Redesigning a minibinder against a Rieske 2Fe-2S domain-containing protein

The surface that this binder covered was made mostly of loops, which presented a tryptophan, a lysine and a histidine in one stretch and a phenylalanine and a proline in another. Neighbouring strands added acidic side chains and a glycine. The target was a Rieske 2Fe-2S domain-containing protein from Actinomycetota, and the binder was an 84-residue minibinder. All the structures and binding changes described here were computational predictions, not experimental observations.

Target sequence: MLEKLCSVTDIADGEARRFELGSLRIAVVHIGDDFYAIGDRCSHADISLAEGEVNASARTLECWKHGSCFSLETGAPNTFPATKAVPTYELRVDDGDLYVEVH

Starting binder sequence: SEAFFKAQVRHWIDVVRKHLKRKDMDSRRKVEAVKDLLEVTYAFSMQFAPPKFNGIIQELKNLIDRFKSEDDIREAIRILRKLT

Folding the sequences together gives this model.
Amino acid sequence: MLEKLCSVTDIADGEARRFELGSLRIAVVHIGDDFYAIGDRCSHADISLAEGEVNASARTLECWKHGSCFSLETGAPNTFPATKAVPTYELRVDDGDLYVEVH
Amino acid sequence: SEAFFKAQVRHWIDVVRKHLKRKDMDSRRKVEAVKDLLEVTYAFSMQFAPPKFNGIIQELKNLIDRFKSEDDIREAIRILRKLT
């Protein structure tokens, strides 16, 4: 099922934005020509990852509180204290709009 | 491994510096957030640090126990750098 999130222009290059789709919280990150979607809840603590720091070169999103870094490509943490991955989601761009595939 | 431990500590030094530089958070909230992070760092160090760092880990514990001000945040950075 595809859910419309926003226009591709609504998320500036280098920024993250949180979306709530029912019970799902999704952090969407814009880097250059790419968009990434991962679960918004840090797996260590109930902290929104969209509020964290985007690292464009590393393709990571860093939780602001304890600094757990998550791969935007895989959802896997590469620093403590997080040890569990967050989910990843597939994105589609159609006529300038951004959609997420959720099941 | 010692390299893994040092890399994680270097990362946390950077996180502590980011907290210290935040302008959207008052001093009390910064101190509380950094103290919480240092407790995580201490627990990690107790589990993974090479034994040669035991004295420095004790310095960290002593600082956490008296942690009250932004000056303590700056002292935390100095102690953590000794682990790297």
């Amino acid at each position: 099922m595809l859910e419309k999130l926003c226009s591709v222009t609504d998320i500036a290059d280098g920024e993250a934005r949180r979306f709530e789709l029912g019970s799902l919280r999704i952090a969407v990150v814009h880097i250059g020509d790419d968009f990434y979607a991962i679960g918004d809840r840090c797996s260590h603590a109930d902290i929104s990852l969209a509020e964290g720091e985007v690292n464009a070169s590393a393709r990571t999103l860093e939780c602001w509180k304890h600094g757990s870094c998550f791969s935007l490509e895989t959802g896997a943490p590469n620093t403590f204290p997080a040890t569990k991955a967050v989910p990843t989601y597939e994105l589609r761009v159609d006529d300038g709009d951004l959609y997420v595939e959720v099941h | 491994s010692e390299a893994f431990f040092k890399a994680q500590v270097r990362h946390w030094i950077d996180v502590v510096r980011k907290h210290l530089k935040r302008k959207d958070m008052d001093s009390r909230r910064k101190v509380e957030a950094v103290k919480d992070l240092l407790e995580v760092t201490y627990a990690f160090s107790m589990q993974f640090a090479p034994p040669k760092f035991n004295g420095i880990i004790q310095e960290l514990k002593n600082l956490i126990d008296r942690f009250k001000s932004e000056d303590d945040i700056r002292e935390a950075i100095r102690i953590l750098r000794k682990l790297t």

The binder lay across this surface with its first two helices. From helix 1, Phe4, Gln8 and Trp12 met the target's Phe80, His11 and Val15 covered Gly67, Lys18 paired with Glu53 and Glu62, and His19 lay against Trp64, as did Met25 from the connecting loop. From helix 2, Asp36 and Leu37 met the target's His66, Val40 met Pro81, and Phe44 met Phe80. Each variant was made from the best design so far and compared with it.

The first variant combined Gln8Glu and Val15Asp in helix 1. Gln8 had rested against the target's Phe80 and hydrogen-bonded to its backbone, while Val15 had covered Gly67. The variant ranked far worse and could not be placed on the target with confidence. Glutamate lacks glutamine's hydrogen-bond donor, and aspartate would put a charge where a nonpolar group had been, so either change could have been responsible.

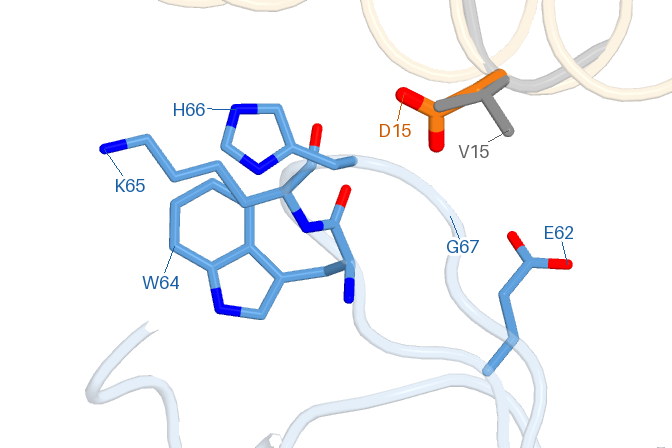
Val15Asp, laid onto the earlier design's pose near the target's Glu62 and Trp64 to Gly67, with the old side chain gray, the new one orange and target residues blue. Only one of the repeated predictions is pictured each time, with dashes for its possible hydrogen bonds; the text goes by what most predictions agree on, which may be fewer bonds.

Ala33Glu changed a helix 2 residue that had made no consistent contact with the target. It was predicted to be helpful and was carried forward. The glutamate lay along the target's Trp64 and formed a salt bridge with Lys65, probably because it was long enough to reach what alanine could not. Elsewhere, the binder's Val40 gained contact with His66, and His11 no longer pressed against Gly67.

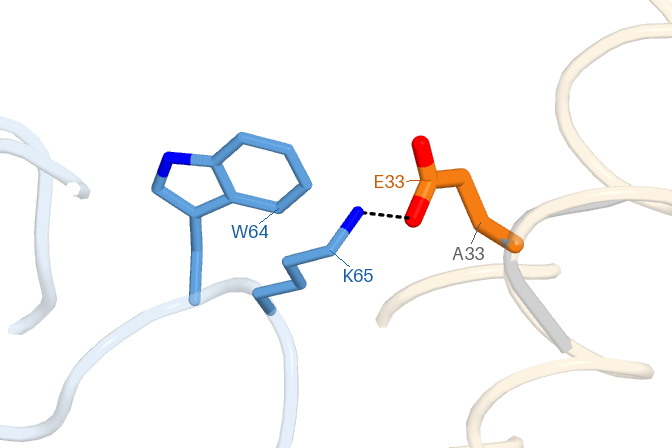
Ala33Glu with the target's Trp64 and Lys65.

Next came Arg22Ile in the connecting loop and Arg29Val in helix 2. Arg22 had leaned on the target's Trp64, which Arg29 had only grazed. This variant was expected to be a far weaker binder, and it had no reliable position on the target. Short, branched side chains may have lacked arginine's reach or suited the local backbone poorly, but the two changes could not be separated.

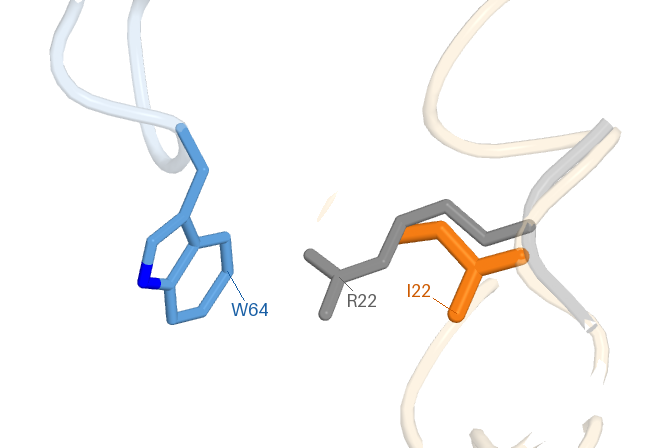
Arg22Ile with the target's Trp64.

Arg22Leu was then paired with Leu37Glu, replacing the same arginine beside the target's Trp64 and a helix 2 leucine that had sat against His66. Together they were predicted to be very harmful, leaving the binding mode uncertain. Burying a carboxylate in place of leucine would plausibly be costly, although the loss of the arginine may also have contributed.

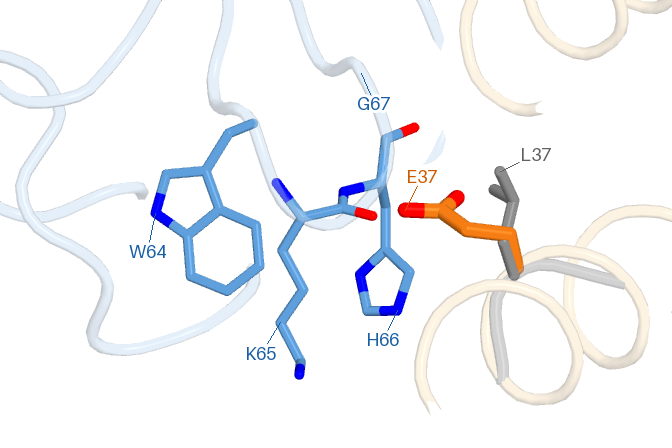
Leu37Glu, laid onto the earlier design's pose beside the target's Trp64, Lys65, His66 and Gly67.

Phe4Tyr and Trp12Tyr altered aromatic residues of helix 1. Both had touched the target's Phe80, and Trp12 had also hydrogen-bonded to the backbone of His66. The pair ranked far worse. Tyr4 made no lasting contact, and Tyr12 bonded to the backbone of Phe80, while the binder's Gln8 lost its hold on that residue and His11 left Thr79. New contacts from His19 to Lys65 and from Val40 to Phe80 evidently did not compensate. One reading was that the hydroxyl of Tyr12 competed with Gln8, though neither tyrosine was tested alone.

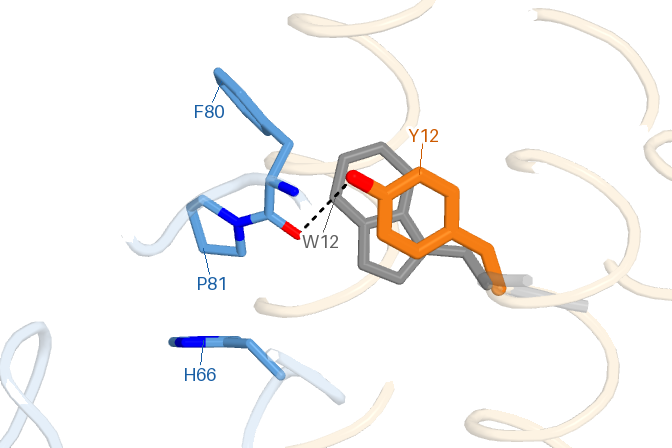
Trp12Tyr with the target's His66, Phe80 and Pro81.

In the next variant, Met25Trp replaced a loop residue lying against the target's Trp64, and Thr84Val replaced the binder's last residue, which had no regular contact with the target. A stronger binder was expected, and this became the best design so far. Trp25 stayed against Trp64, although the binder's Arg22 lost contact with that residue and His19 lost its bond to the Trp64 backbone. Val84 remained out of contact. A broader aromatic face against the target's tryptophan was the likelier explanation, but a contribution from the valine could not be excluded.

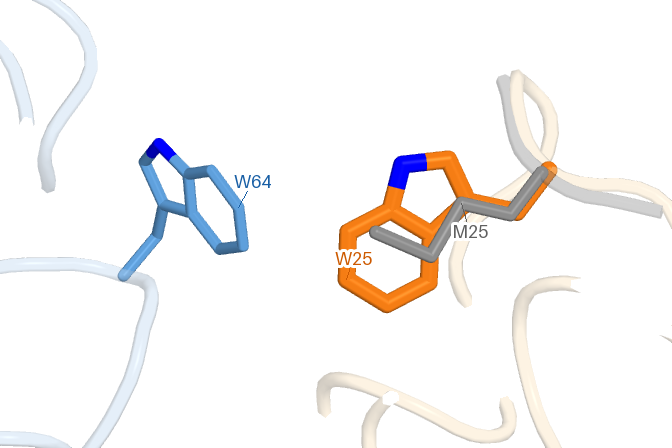
Met25Trp with the target's Trp64.

Glu33Tyr exchanged the binder's salt-bridge partner for the target's Lys65 for an aromatic ring. The change was predicted to be very harmful, and no dependable complex emerged. Losing the charge seemed only part of the reason, since the starting design had docked with alanine here. The rigid ring may also have been too bulky for the space beside Trp64 and Lys65.

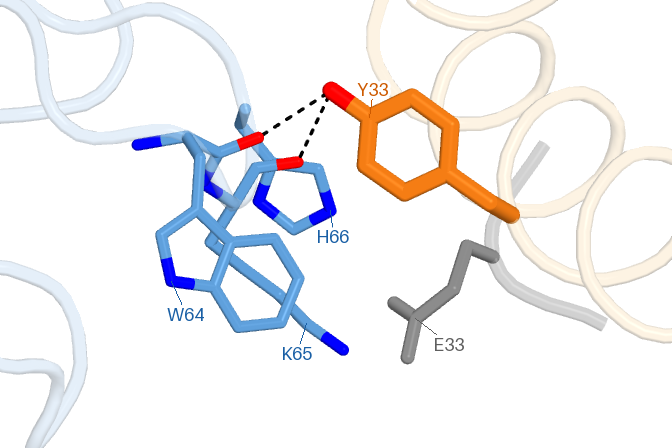
Glu33Tyr with the target's Trp64, Lys65 and His66.

His19Phe and Val40Thr were tried together. His19, in helix 1, had touched the target's Trp64 and hydrogen-bonded to the backbone of Lys65, and Val40, in helix 2, had contacted His66 and Pro81. The result ranked far worse. Phe19 still met Trp64 but could not make the hydrogen bond, and Thr40 kept only Pro81. The cost could have come from removing a polar group that had a partner, from adding one at a nonpolar contact, or from both.

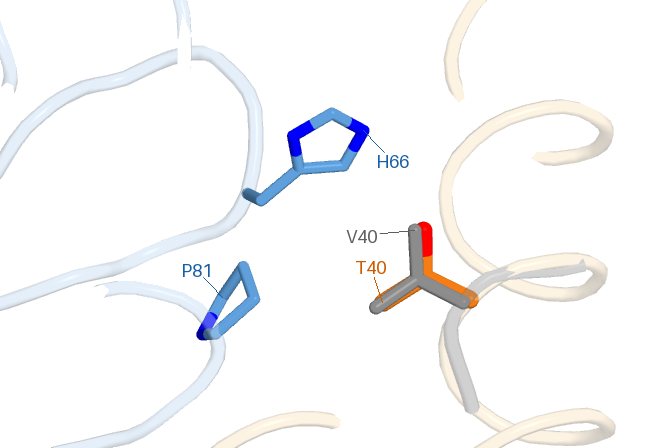
Val40Thr with the target's His66 and Pro81.

Phe44Tyr added a hydroxyl to a helix 2 ring that rested on the target's Phe80. It was predicted to be harmless, ranking about the same, and was not kept. The tyrosine preserved the contact, which suggested that the ring did the work and the hydroxyl added little.

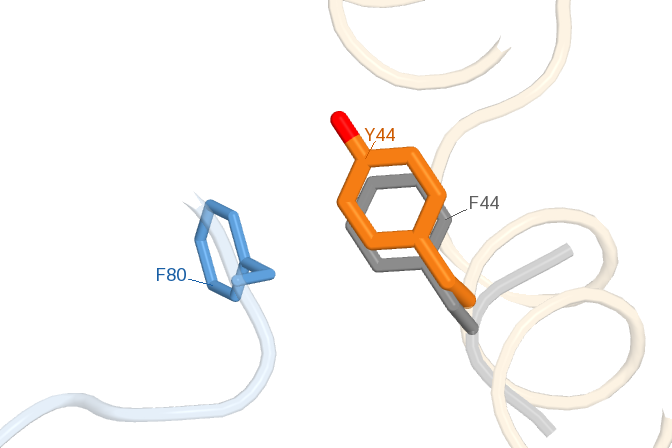
Phe44Tyr with the target's Phe80.

Gln8Leu and Glu33Met put nonpolar side chains in place of the glutamine bonded to the backbone of the target's Phe80 and the glutamate paired with Lys65. The variant was expected to be a much weaker binder, and its placement was unresolved. Neither new side chain could reproduce the polar interaction it replaced, a likely cause that could not be assigned to either position alone.

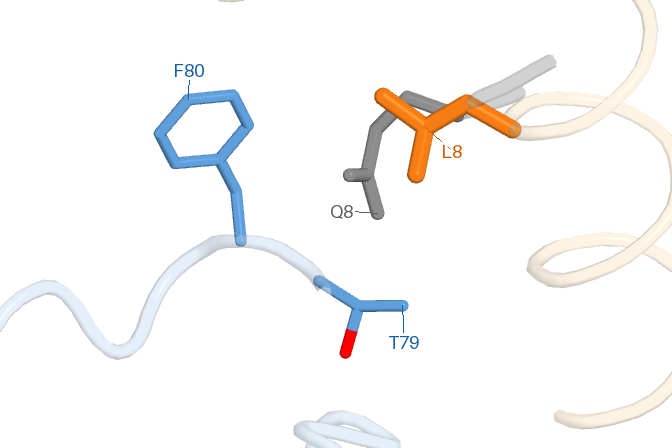
Gln8Leu with the target's Thr79 and Phe80.

Leu37Gln revisited the binder's leucine beside the target's His66, this time on its own. It ranked worse. Glutamine still touched His66, and the binder's Val15 gained contact there too, so the loss was not a matter of reach. More probably the site favored a nonpolar side chain, which would also fit the earlier variant carrying glutamate here.

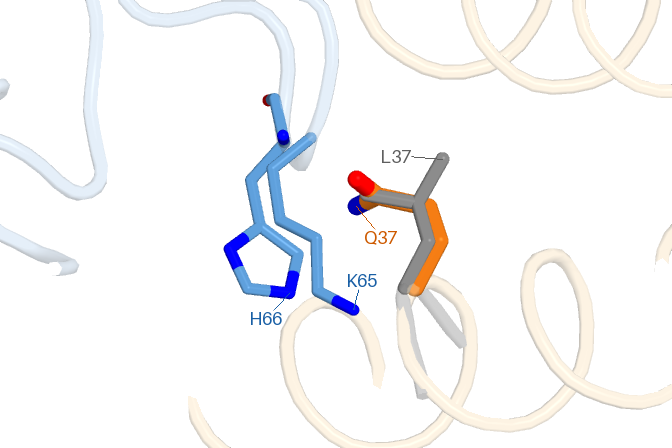
Leu37Gln with the target's Lys65 and His66.

Val15Tyr and Val40Leu enlarged the binder's valines over the target's Gly67 and against His66 and Pro81, respectively. The combination was predicted to be very harmful, and the binder found no convincing fit. Glycine lets a helix approach closely, so a tyrosine there may have held the proteins apart, and leucine could likewise have crowded its site.

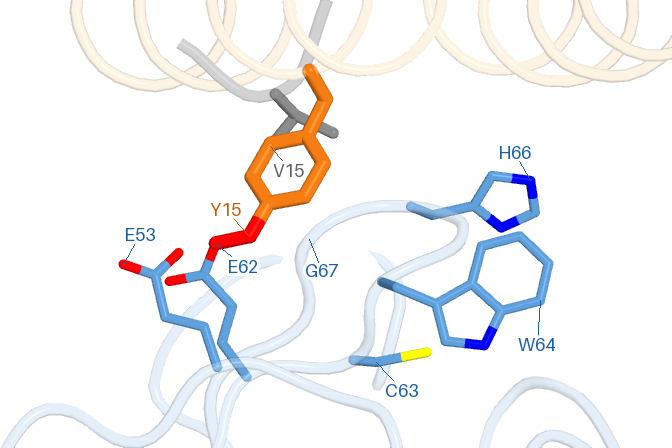
Val15Tyr with the target's Glu53, Glu62, Trp64, His66 and Gly67.

Lys18Thr and Glu33Asp shortened charged residues of the binder. Lys18 had formed salt bridges with the target's Glu53 and Glu62, and Glu33 with Lys65. This variant ranked far worse, with no trustworthy model of the complex. Threonine had no charge to offer the glutamates, and aspartate may have fallen short of the lysine, although their separate effects were unknown.

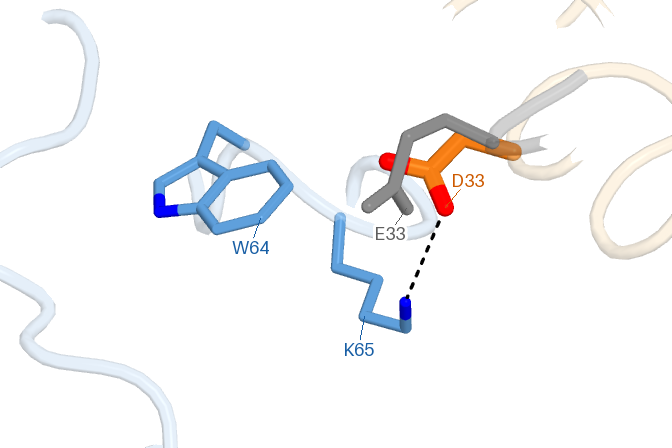
Glu33Asp with the target's Trp64 and Lys65.

Asp36Asn neutralized the helix 2 residue that hydrogen-bonded to the target's His66. The design was expected to be a weaker binder for it. Asparagine kept the bond, so the contacts alone did not explain the loss. A charged carboxylate may simply have been the better partner for the histidine.

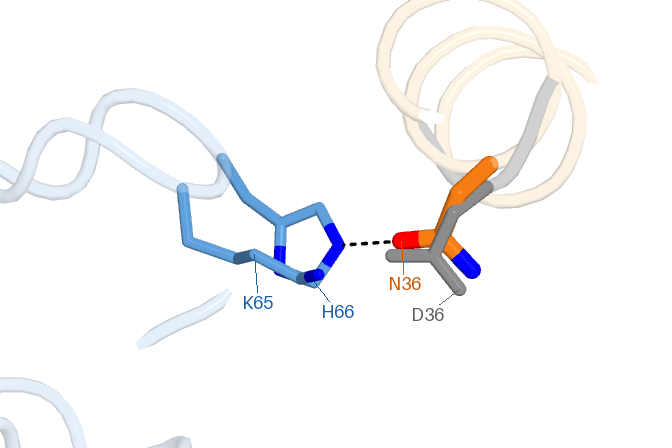
Asp36Asn with the target's Lys65 and His66.

Gln8Lys and His11Asp introduced charges into helix 1. Gln8 had held the backbone of the target's Phe80, while His11 had bonded to the backbone of Gly67 and leaned on Thr79. The prediction was that they would be very harmful, and the binder's position became doubtful. Backbone hydrogen bonds depend on side-chain length and geometry, which either replacement could have upset.

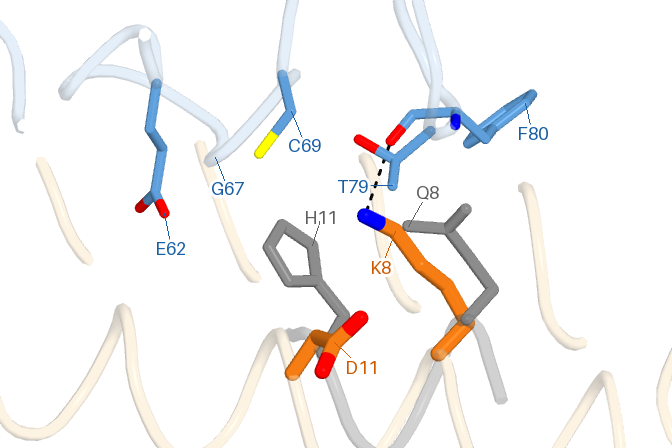
Gln8Lys and His11Asp with the target's Glu62, Gly67, Cys69, Thr79 and Phe80.

Glu33Leu placed a branched, nonpolar side chain where the binder's glutamate had paired with the target's Lys65. It ranked worse. Leucine only brushed Trp64 and Lys65, and the binder's Val40 lost His66, although His11 regained close contact with Gly67 and His19 moved against Lys65. This supported the idea that the salt bridge mattered, and the milder loss than with tyrosine suggested that bulk carried its own penalty.

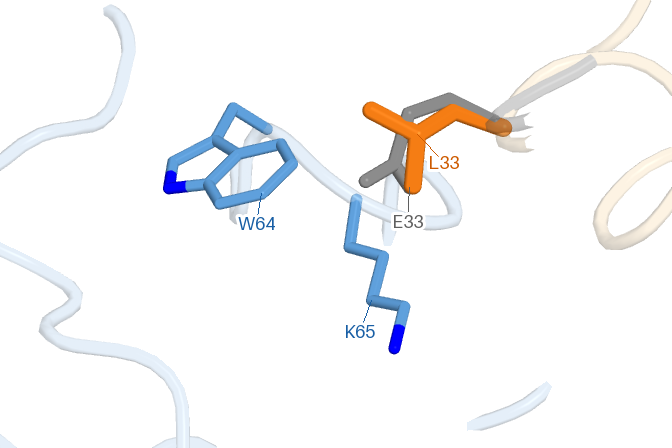
Glu33Leu with the target's Trp64 and Lys65.

Phe4Met and Trp12Phe returned to the helix 1 aromatics that touched the target's Phe80, of which Trp12 also bonded to the backbone of His66. The pair was predicted to be helpful and was kept. Met4 made no persistent contact, and Phe12 only skimmed His66, Phe80 and Pro81, but the binder's Phe48 now reached Phe80 from helix 2. Smaller side chains may have let that helix settle closer, though neither change could be credited alone. Unlike the tyrosine pair, this one left Gln8 bonded to the target, which may explain the difference.

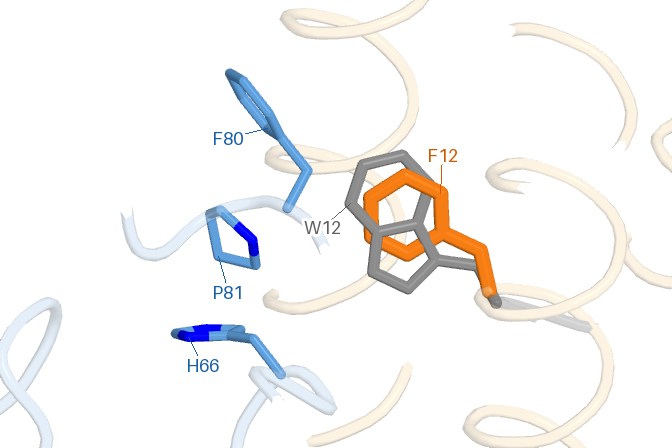
Trp12Phe with the target's His66, Phe80 and Pro81.

That variant was the best overall. It carried Phe4Met, Trp12Phe, Met25Trp, Ala33Glu and Thr84Val, ranked far better than the starting design, and had a confidently predicted interface.

Final binder sequence: SEAMFKAQVRHFIDVVRKHLKRKDWDSRRKVEEVKDLLEVTYAFSMQFAPPKFNGIIQELKNLIDRFKSEDDIREAIRILRKLV

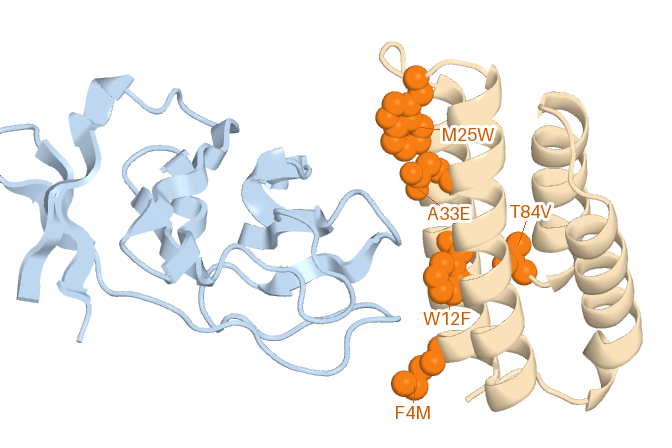
The final complex, with the target pale blue, the binder pale orange and the side chains that differ from the start as orange spheres.

Taken together, the predictions favored a binder that met the target's exposed rings with nonpolar surface and gave its charges and backbone well-matched partners. The evidence from single changes was clearest in helix 2, with glutamate at 33 for the target's Lys65, aspartate at 36 and leucine at 37 for His66, and either phenylalanine or tyrosine at 44 for Phe80. Paired changes suggested keeping the binder's Gln8, His11 and His19 for backbone hydrogen bonds, Lys18 for the target's Glu53 and Glu62, and compact valines at 15 and 40. They also favored tryptophan at 25 against Trp64, and methionine at 4 with phenylalanine at 12, a combination that brought the binder's Phe48 onto Phe80. The predictions argued against bulk at positions 15, 33 and 40, polar groups at 15, 37 and 40, tyrosines at 4 and 12 together, and giving up an established salt bridge for a nonpolar contact.